The binding site on this DUF2493 domain-containing protein from Actinomycetes posed a mixed chemical problem. Its loops and helices set charged side chains among aromatic rings and prolines, so an antibody Fv had to accommodate both charge and nonpolar surface. Nothing was assayed: every structure and every effect on binding here was predicted by a model.

Target: MRILVTGSRYWSDEDAVHRALVTYSRRGDVIVHGACPTGADAIADWWAIGNGRDVERHPALWRVHGKAAGPMRNRQMVELGADLVLAFPLGPSTGTRGCMAVAEAAGLRVLNLGDAS

Starting Fv: VH: QVQLVQSGGEVKKPGASVKVSCKASGYTFTDYLISWVRQAPGQGLEWMGWIDPEEIITNYEQKFQGRVTMTTDTSTGTAYMELRSLTSDDTAVYYCARAPPYYDPDNKDGGMDVWGQGTTVTVSS VL: DIQLTQSPDSLAVSLGERATINCKSSQSVTLYIKNEDVLAWYQQKPGQPPKLLIYWASTRHSGVPDRFSGSGSGTDFTLTISSLQAEDVAVYYCQQDYNYVYTFGGGTKVDIK

Structure prediction before any mutation:
Amino acid sequence: MRILVTGSRYWSDEDAVHRALVTYSRRGDVIVHGACPTGADAIADWWAIGNGRDVERHPALWRVHGKAAGPMRNRQMVELGADLVLAFPLGPSTGTRGCMAVAEAAGLRVLNLGDAS
Amino acid sequence: QVQLVQSGGEVKKPGASVKVSCKASGYTFTDYLISWVRQAPGQGLEWMGWIDPEEIITNYEQKFQGRVTMTTDTSTGTAYMELRSLTSDDTAVYYCARAPPYYDPDNKDGGMDVWGQGTTVTVSS
Amino acid sequence: DIQLTQSPDSLAVSLGERATINCKSSQSVTLYIKNEDVLAWYQQKPGQPPKLLIYWASTRHSGVPDRFSGSGSGTDFTLTISSLQAEDVAVYYCQQDYNYVYTFGGGTKVDIK
Repeated sequence: MRILVTGSRYWSDEDAVHRALVTYSRRGDVIVHGACPTGADAIADWWAIGNGRDVERHPALWRVHGKAAGPMRNRQMVELGADLVLAFPLGPSTGTRGCMAVAEAAGLRVLNLGDAS
Repeated sequence: QVQLVQSGGEVKKPGASVKVSCKASGYTFTDYLISWVRQAPGQGLEWMGWIDPEEIITNYEQKFQGRVTMTTDTSTGTAYMELRSLTSDDTAVYYCARAPPYYDPDNKDGGMDVWGQGTTVTVSS
Repeated sequence: DIQLTQSPDSLAVSLGERATINCKSSQSVTLYIKNEDVLAWYQQKPGQPPKLLIYWASTRHSGVPDRFSGSGSGTDFTLTISSLQAEDVAVYYCQQDYNYVYTFGGGTKVDIK
């Protein structure tokens, strides 16, 4: 399966991310994320490598797109498709909730495992 | 020019509260965190917490959790820090400083590059 | 929390000589994916707010003289003033912001010998 992880750069609850990946992924699944060096992306990346999952990193192209790079990277990840989206929004988390909305509009299954809107 | 201008010094009694303001100008207020740092007389720097005005998220240092509230008014570009249940140990200069909300992929932005002038809070009986 | 220990607490250096300040963290401050150290150095003169010198362990902030340099990685970091000037008399602080939790070192007072 391809499992897209999106979440706040301030997300610090490692156990929540780990439990989600244990529950919803299997060895050989691909964990897709935006390559943020903190938060849900970093937690998922570290765990996936240590637990027999493949990783697919999609860093934002800041040199090309400036501030639009994050939203564009998120749309590109959704366009490549995923079997499941695991979301970890913290508070308003406009970047994460924007990614969730794009994924829902694309017909992807989105699980909100963070704060309610 | 980018600047942070803080409210004037205050004298408080033990048990009172203080609310320090920090008005930002010269940049888009919601693009940066506002970090609060204090310094007791003759002592080092002590981080209290920060607020992200875009995400409306706070992160308080454990020592201040429950006694501090950080807020913003984005319409005026002003950050506030309120410290409650003051004791003489809270006598310090209080600084606001802006900090990047992202770890810049090109290392062009980092650290707390702009600081307010400081607000002296004196707690005495 | 990540603790930062600076050494020495104070030092006296002759004009034009090298000053070396160390900062040791209790844990690595290297961001996993970015593989960069979230360590900064500040200068503070009496009656003034701190002034940013170095961030990302070794990146000089705009307008900071070339005699200031930062080095190190992981847990061990150094601020070097290659040729001490009179205006460099100050207290110097290291600071980390790993996962957006900030701590400061205890400070190092630099004086002219």

Numbering runs sequentially along each chain. Antibody residues carry VH or VL, and all others belong to the target. The starting Fv served as the first lead.

## Trial 1: VH P101T and Y102Q

These CDR-H3 swaps, compared with the starting Fv, were predicted to enhance affinity. VH T101 kept the proline's backbone hydrogen bond to R9. Where the tyrosine had rested on R9, VH Q102 lay against W62, and VH D31 settled against K67. Neither swap could be credited alone, and both were carried forward in the current lead.

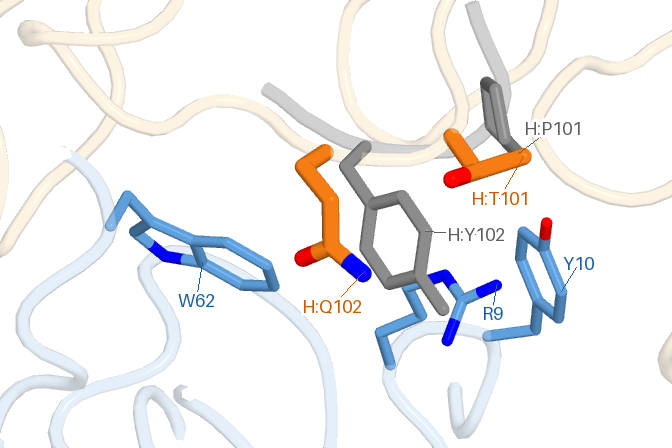
VH Y102Q and P101T near R9, Y10 and W62, with old side chains gray, new ones orange and target residues blue. The close-ups each come from a single predicted structure, whose polar contacts are dashed; a bond that most other predictions lack is treated as absent in the text.

## Trial 2: VH E55P and VL Y100F

As I read the prediction, this pair was a large loss for binding. In CDR-H2, VH E55 had hydrogen-bonded to T94 and the backbone of S93 and T94, whereas proline merely leaned on P92 and S93. VL F100 in CDR-L3 still met R9, Y10 and T38, so the missing hydrogen bonds seemed the likelier cause.

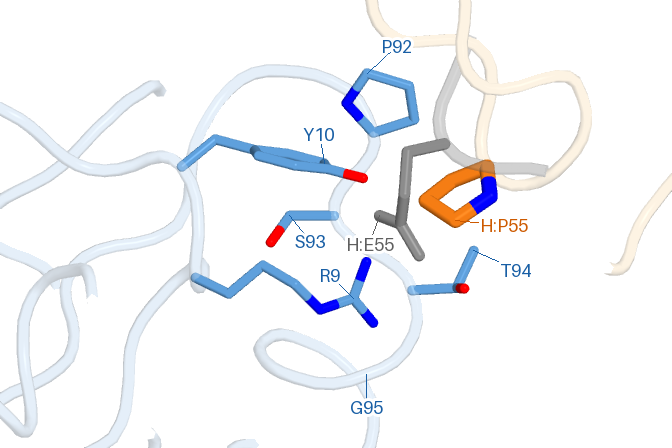
VH E55P with R9, Y10 and P92 through G95.

## Trial 3: VH W50M and D106W

The modelled affinity conferred by these swaps roughly equalled that of the current lead, which stayed. Methionine took over the tryptophan's contact with Y10, and VH W106 lay against R63 as the aspartate had. Both positions apparently tolerated different chemistry while contact persisted.

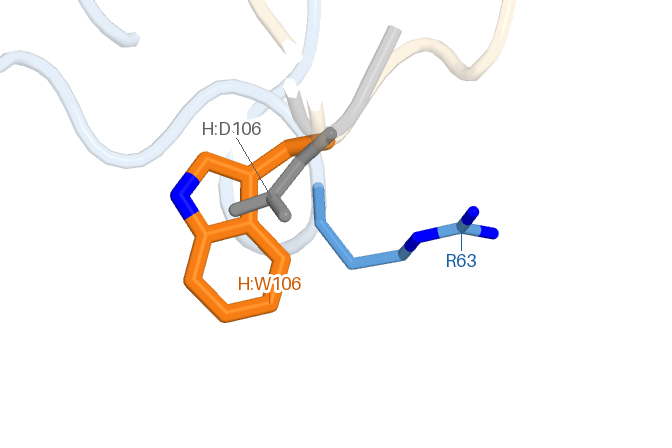
VH D106W beside R63.

## Trial 4: VL I33L and Y100I

Honestly, this mutant looked like a step backward in the model. VL L33 in CDR-L1 kept A35, A42 and D45 and added P37. VL I100 held Y10 but lost R9 and T38, and the VH T101 hydrogen bond to R9 disappeared. Isoleucine was probably too small to replace the ring.

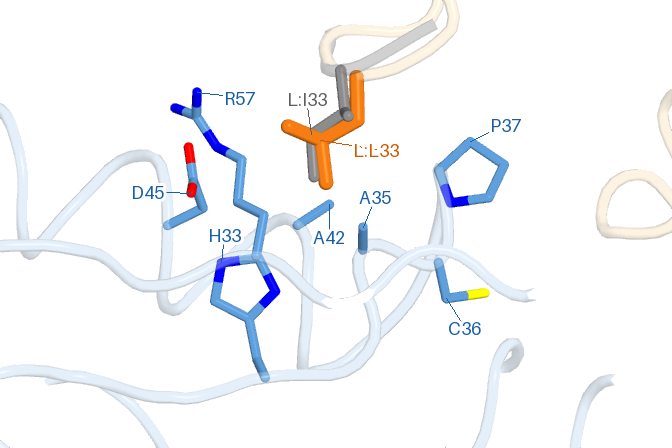
VL I33L with H33, A35, P37, A42, D45 and R57.

## Trial 5: VH D106N and VL Y100N

With these swaps, predicted affinity worsened sharply. VH N106 lost steady contact with R63, and VL N100 reached only Y10. Either could have hurt, but a smaller side chain at VL 100 had again given up R9 and T38.

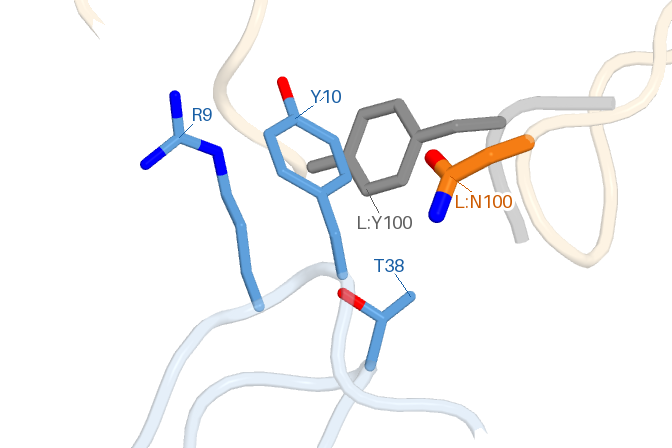
VL Y100N with R9, Y10 and T38.

## Trial 6: VH L33I and VL I33M

These swaps left computed binding flat against the current lead, and neither was kept. VH 33 only grazed Y10 before and after. The flexible VL M33 added H33 and D41 to its neighbours, while VL K34 left P37. Touching more of the target brought no evident benefit.

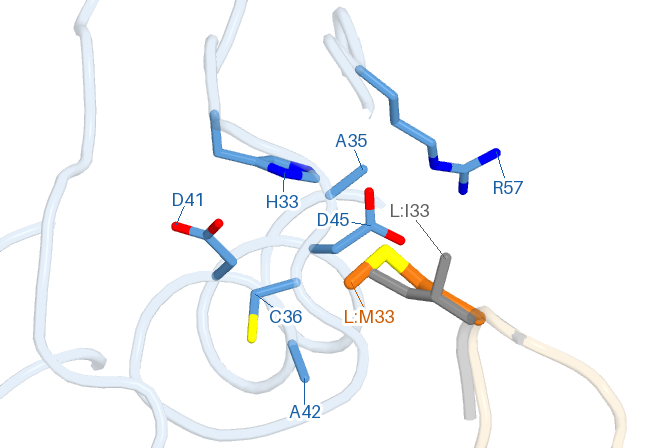
VL I33M with H33, A35, D41, A42 and D45.

## Trial 7: VH L33I and Y103F

This pair, compared with the current lead, was predicted to reduce affinity. VH I33 now pressed against Y10, but VH F103 kept only T38 of the tyrosine's P37 and T38 contacts. VH D31 also fitted less closely against K67. These small shifts left the cause uncertain.

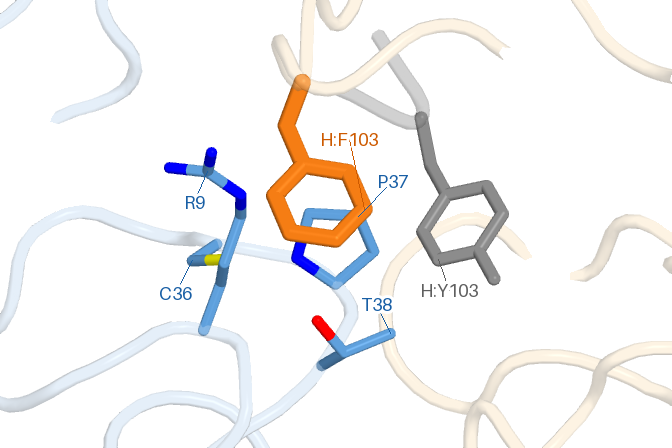
VH Y103F with R9, C36, P37 and T38.

## Trial 8: VH D52G and D104E

The way I saw it, these swaps were a heavy loss for predicted binding. The model could no longer place the antibody reliably. VH D52 had formed a salt bridge with R9 and a hydrogen bond to Y10, and VH D104 had touched W62. Glycine could make neither side-chain bond, which made it the stronger suspect.

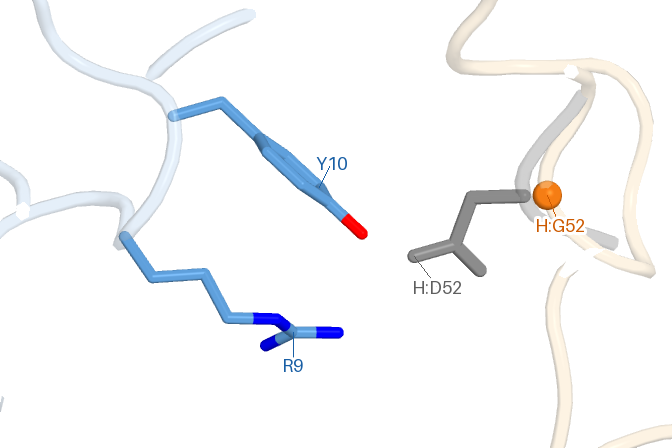
VH D52G near R9 and Y10, with the variant laid onto the earlier design's pose.

## Trial 9: VH D52E and D106E

The expected affinity with these swaps trailed far behind the current lead's. VH E52 still touched Y10 but lost that hydrogen bond and the R9 salt bridge, and VH T101 also let go of R9. VH E106 gained a salt bridge with R63 without rescuing the design. At VH 52, keeping the charge seemed insufficient when the side chain grew longer.

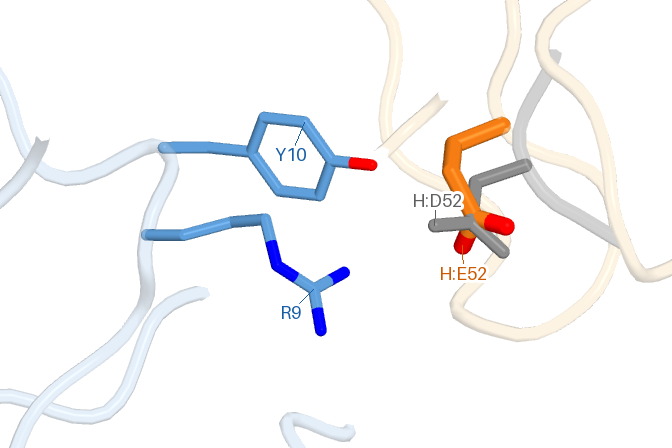
VH D52E beside R9 and Y10.

## Trial 10: VH D31G and D52M

Frankly, this mutant looked like a long step backward in the prediction. No dependable binding arrangement emerged. The swaps removed the carboxylates that had paired VH D31 with K67 and VH D52 with R9, plausibly leaving both positive charges without partners.

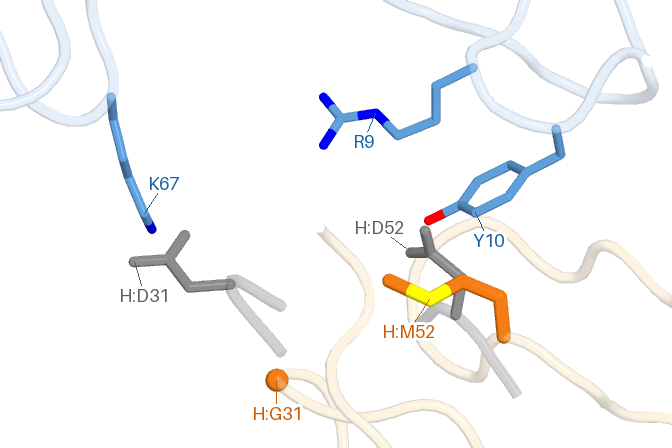
VH D52M and D31G with R9, Y10 and K67.

## Trial 11: VH D31Q and L33I

For this CDR-H1 pair, modelled affinity worsened. Neutral VH Q31 only brushed K67, where aspartate had made a salt bridge. VH 33 stayed at the fringe of Y10, so the lost charge pair was the more plausible explanation.

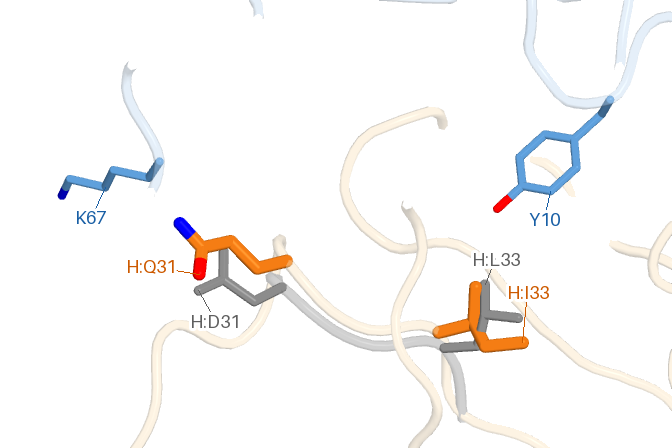
VH D31Q and L33I with Y10 and K67.

## Trial 12: VH T101K and Y103I

These swaps left predicted binding about level with the current lead, which was retained. VH K101 gave up the backbone hydrogen bond and put a positive charge near R9, which also lost its salt bridge with VH D52. VH I103 only skimmed P37 and T38, though VH D104 gained P37. The contacts did not explain this tolerance.

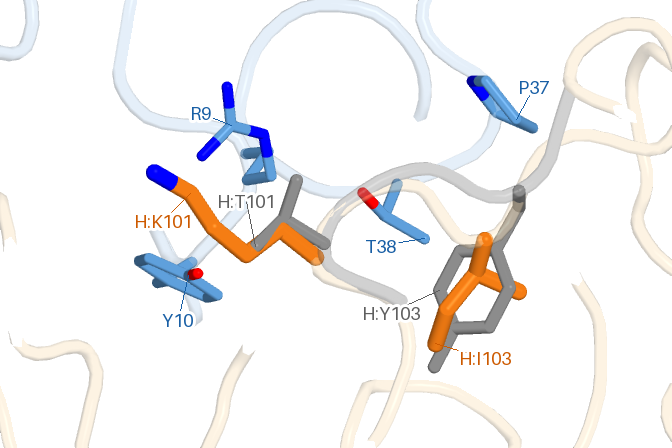
VH Y103I and T101K with R9, Y10, P37 and T38.

## Trial 13: VL I33L and K34V

These CDR-L1 swaps, compared with the current lead, were predicted to enhance affinity. VL L33 kept A42 and D45 and exchanged A35 for P37 and R57. VL V34 met P37 as lysine had, now without a charge. Nearby, VL Y32 gained a hydrogen bond to the W46 backbone, and VL L31 reached T38. The loop seemed better seated on this partly nonpolar patch, though the credit could not be divided. Both swaps joined the current lead.

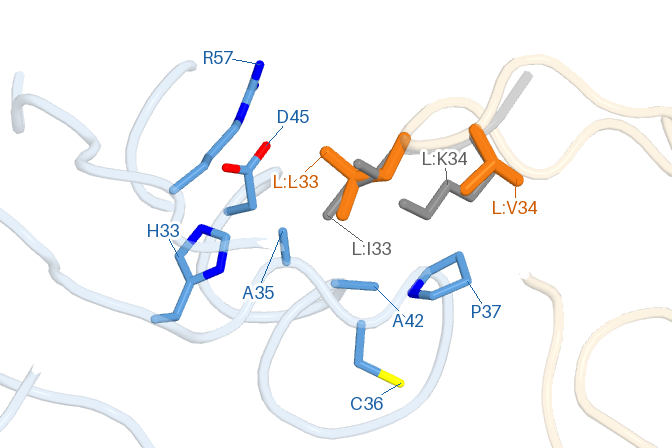
VL I33L and K34V with A35, P37, A42, D45 and R57.

## Trial 14: VL L31S and Y32G

To my eye, this pair was a severe loss for computed binding. VL L31 had covered P37 and T38, while serine scarcely reached P37. Glycine surrendered the hydrogen bonds from VL Y32 to D45 and the W46 backbone, along with most of its W46 contact. Small residues apparently could not fill this surface.

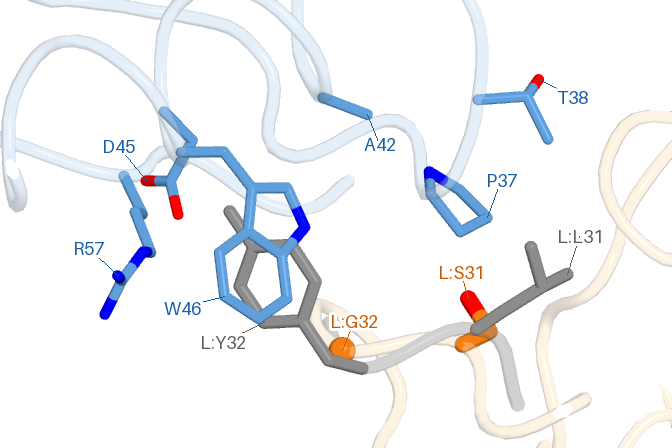
VL Y32G and L31S with P37, T38, D45 and W46.

## Trial 15: VH W50L and D52F

The predicted affinity conferred by these swaps fell far short of the current lead's. The model found no convincing placement. Both original residues had touched Y10, and phenylalanine could not reproduce the aspartate's polar bonds to R9 and Y10. Since VH 50 had accepted methionine, suspicion fell mainly on VH D52F.

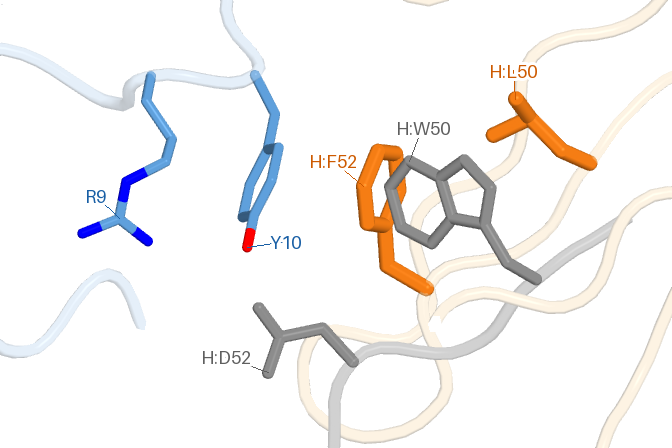
VH D52F and W50L beside R9 and Y10.

## Trial 16: VH D31S and VL L33D

Honestly, this mutant looked like a major step backward when modelled. VH S31 lost the K67 salt bridge. VL D33 kept P37 but abandoned A42 and R57, and put its negative charge near D45. Repulsion there probably compounded the lost charge pair.

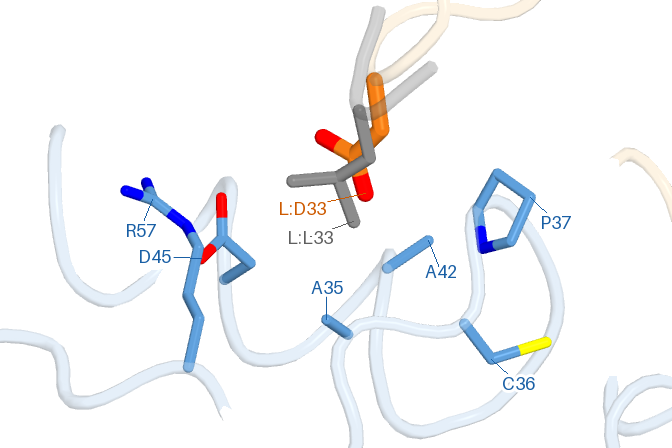
VL L33D with P37, A42, D45 and R57.

## Trial 17: VH T101N and VL Y32S

With this pair, computed affinity worsened. VH N101 preserved the backbone hydrogen bond to R9 and also nestled against it. VL S32 made no lasting contact where tyrosine had engaged D45 and W46, which pointed to the missing tyrosine as the cost.

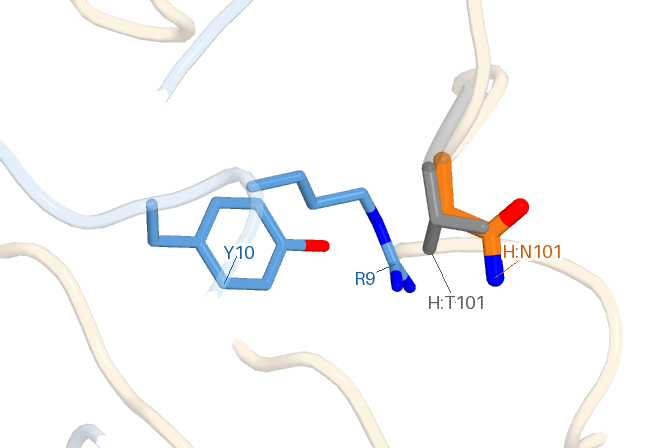
VH T101N beside R9 and Y10.

## What the predictions favored

The best design came from trial 13 and carried VH P101T, VH Y102Q, VL I33L and VL K34V. It was predicted to bind far better than the starting Fv, with a confidently modelled interface.

Final Fv: VH: QVQLVQSGGEVKKPGASVKVSCKASGYTFTDYLISWVRQAPGQGLEWMGWIDPEEIITNYEQKFQGRVTMTTDTSTGTAYMELRSLTSDDTAVYYCARAPTQYDPDNKDGGMDVWGQGTTVTVSS VL: DIQLTQSPDSLAVSLGERATINCKSSQSVTLYLVNEDVLAWYQQKPGQPPKLLIYWASTRHSGVPDRFSGSGSGTDFTLTISSLQAEDVAVYYCQQDYNYVYTFGGGTKVDIK

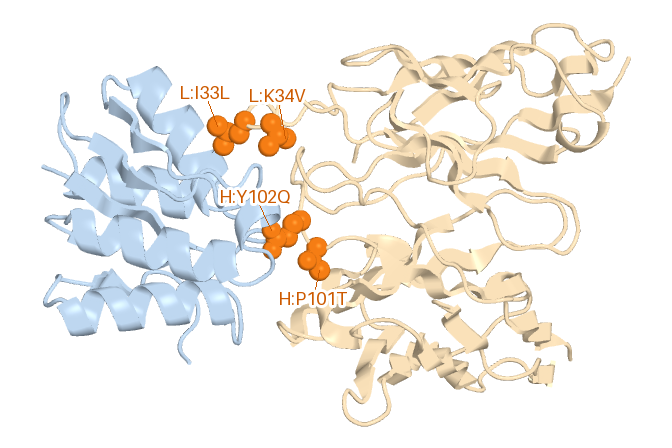
The final complex, with the target pale blue, the binder pale orange and side chains that differ from the start as orange spheres.

Because swaps came in pairs, these preferences remained inferences. Around R9 and Y10, the predictions favored aspartate at VH 52, where every replacement accompanied a large drop, and an aromatic ring at VL 100. They also favored VH D31 opposite K67 and VH E55 hydrogen-bonding to S93 and T94. In CDR-L1, they favored tyrosine at VL 32 against D45 and W46, flanked by nonpolar side chains at VL 31, 33 and 34 around P37. VH T101 and Q102 suited R9 and W62, while VH 50 and 106 allowed some variety.

The changes to avoid were removing or lengthening the VH 52 aspartate, neutralizing VH 31, putting proline at VH 55, shrinking VL 32 or VL 100, and placing a negative charge at VL 33 beside the target's D45.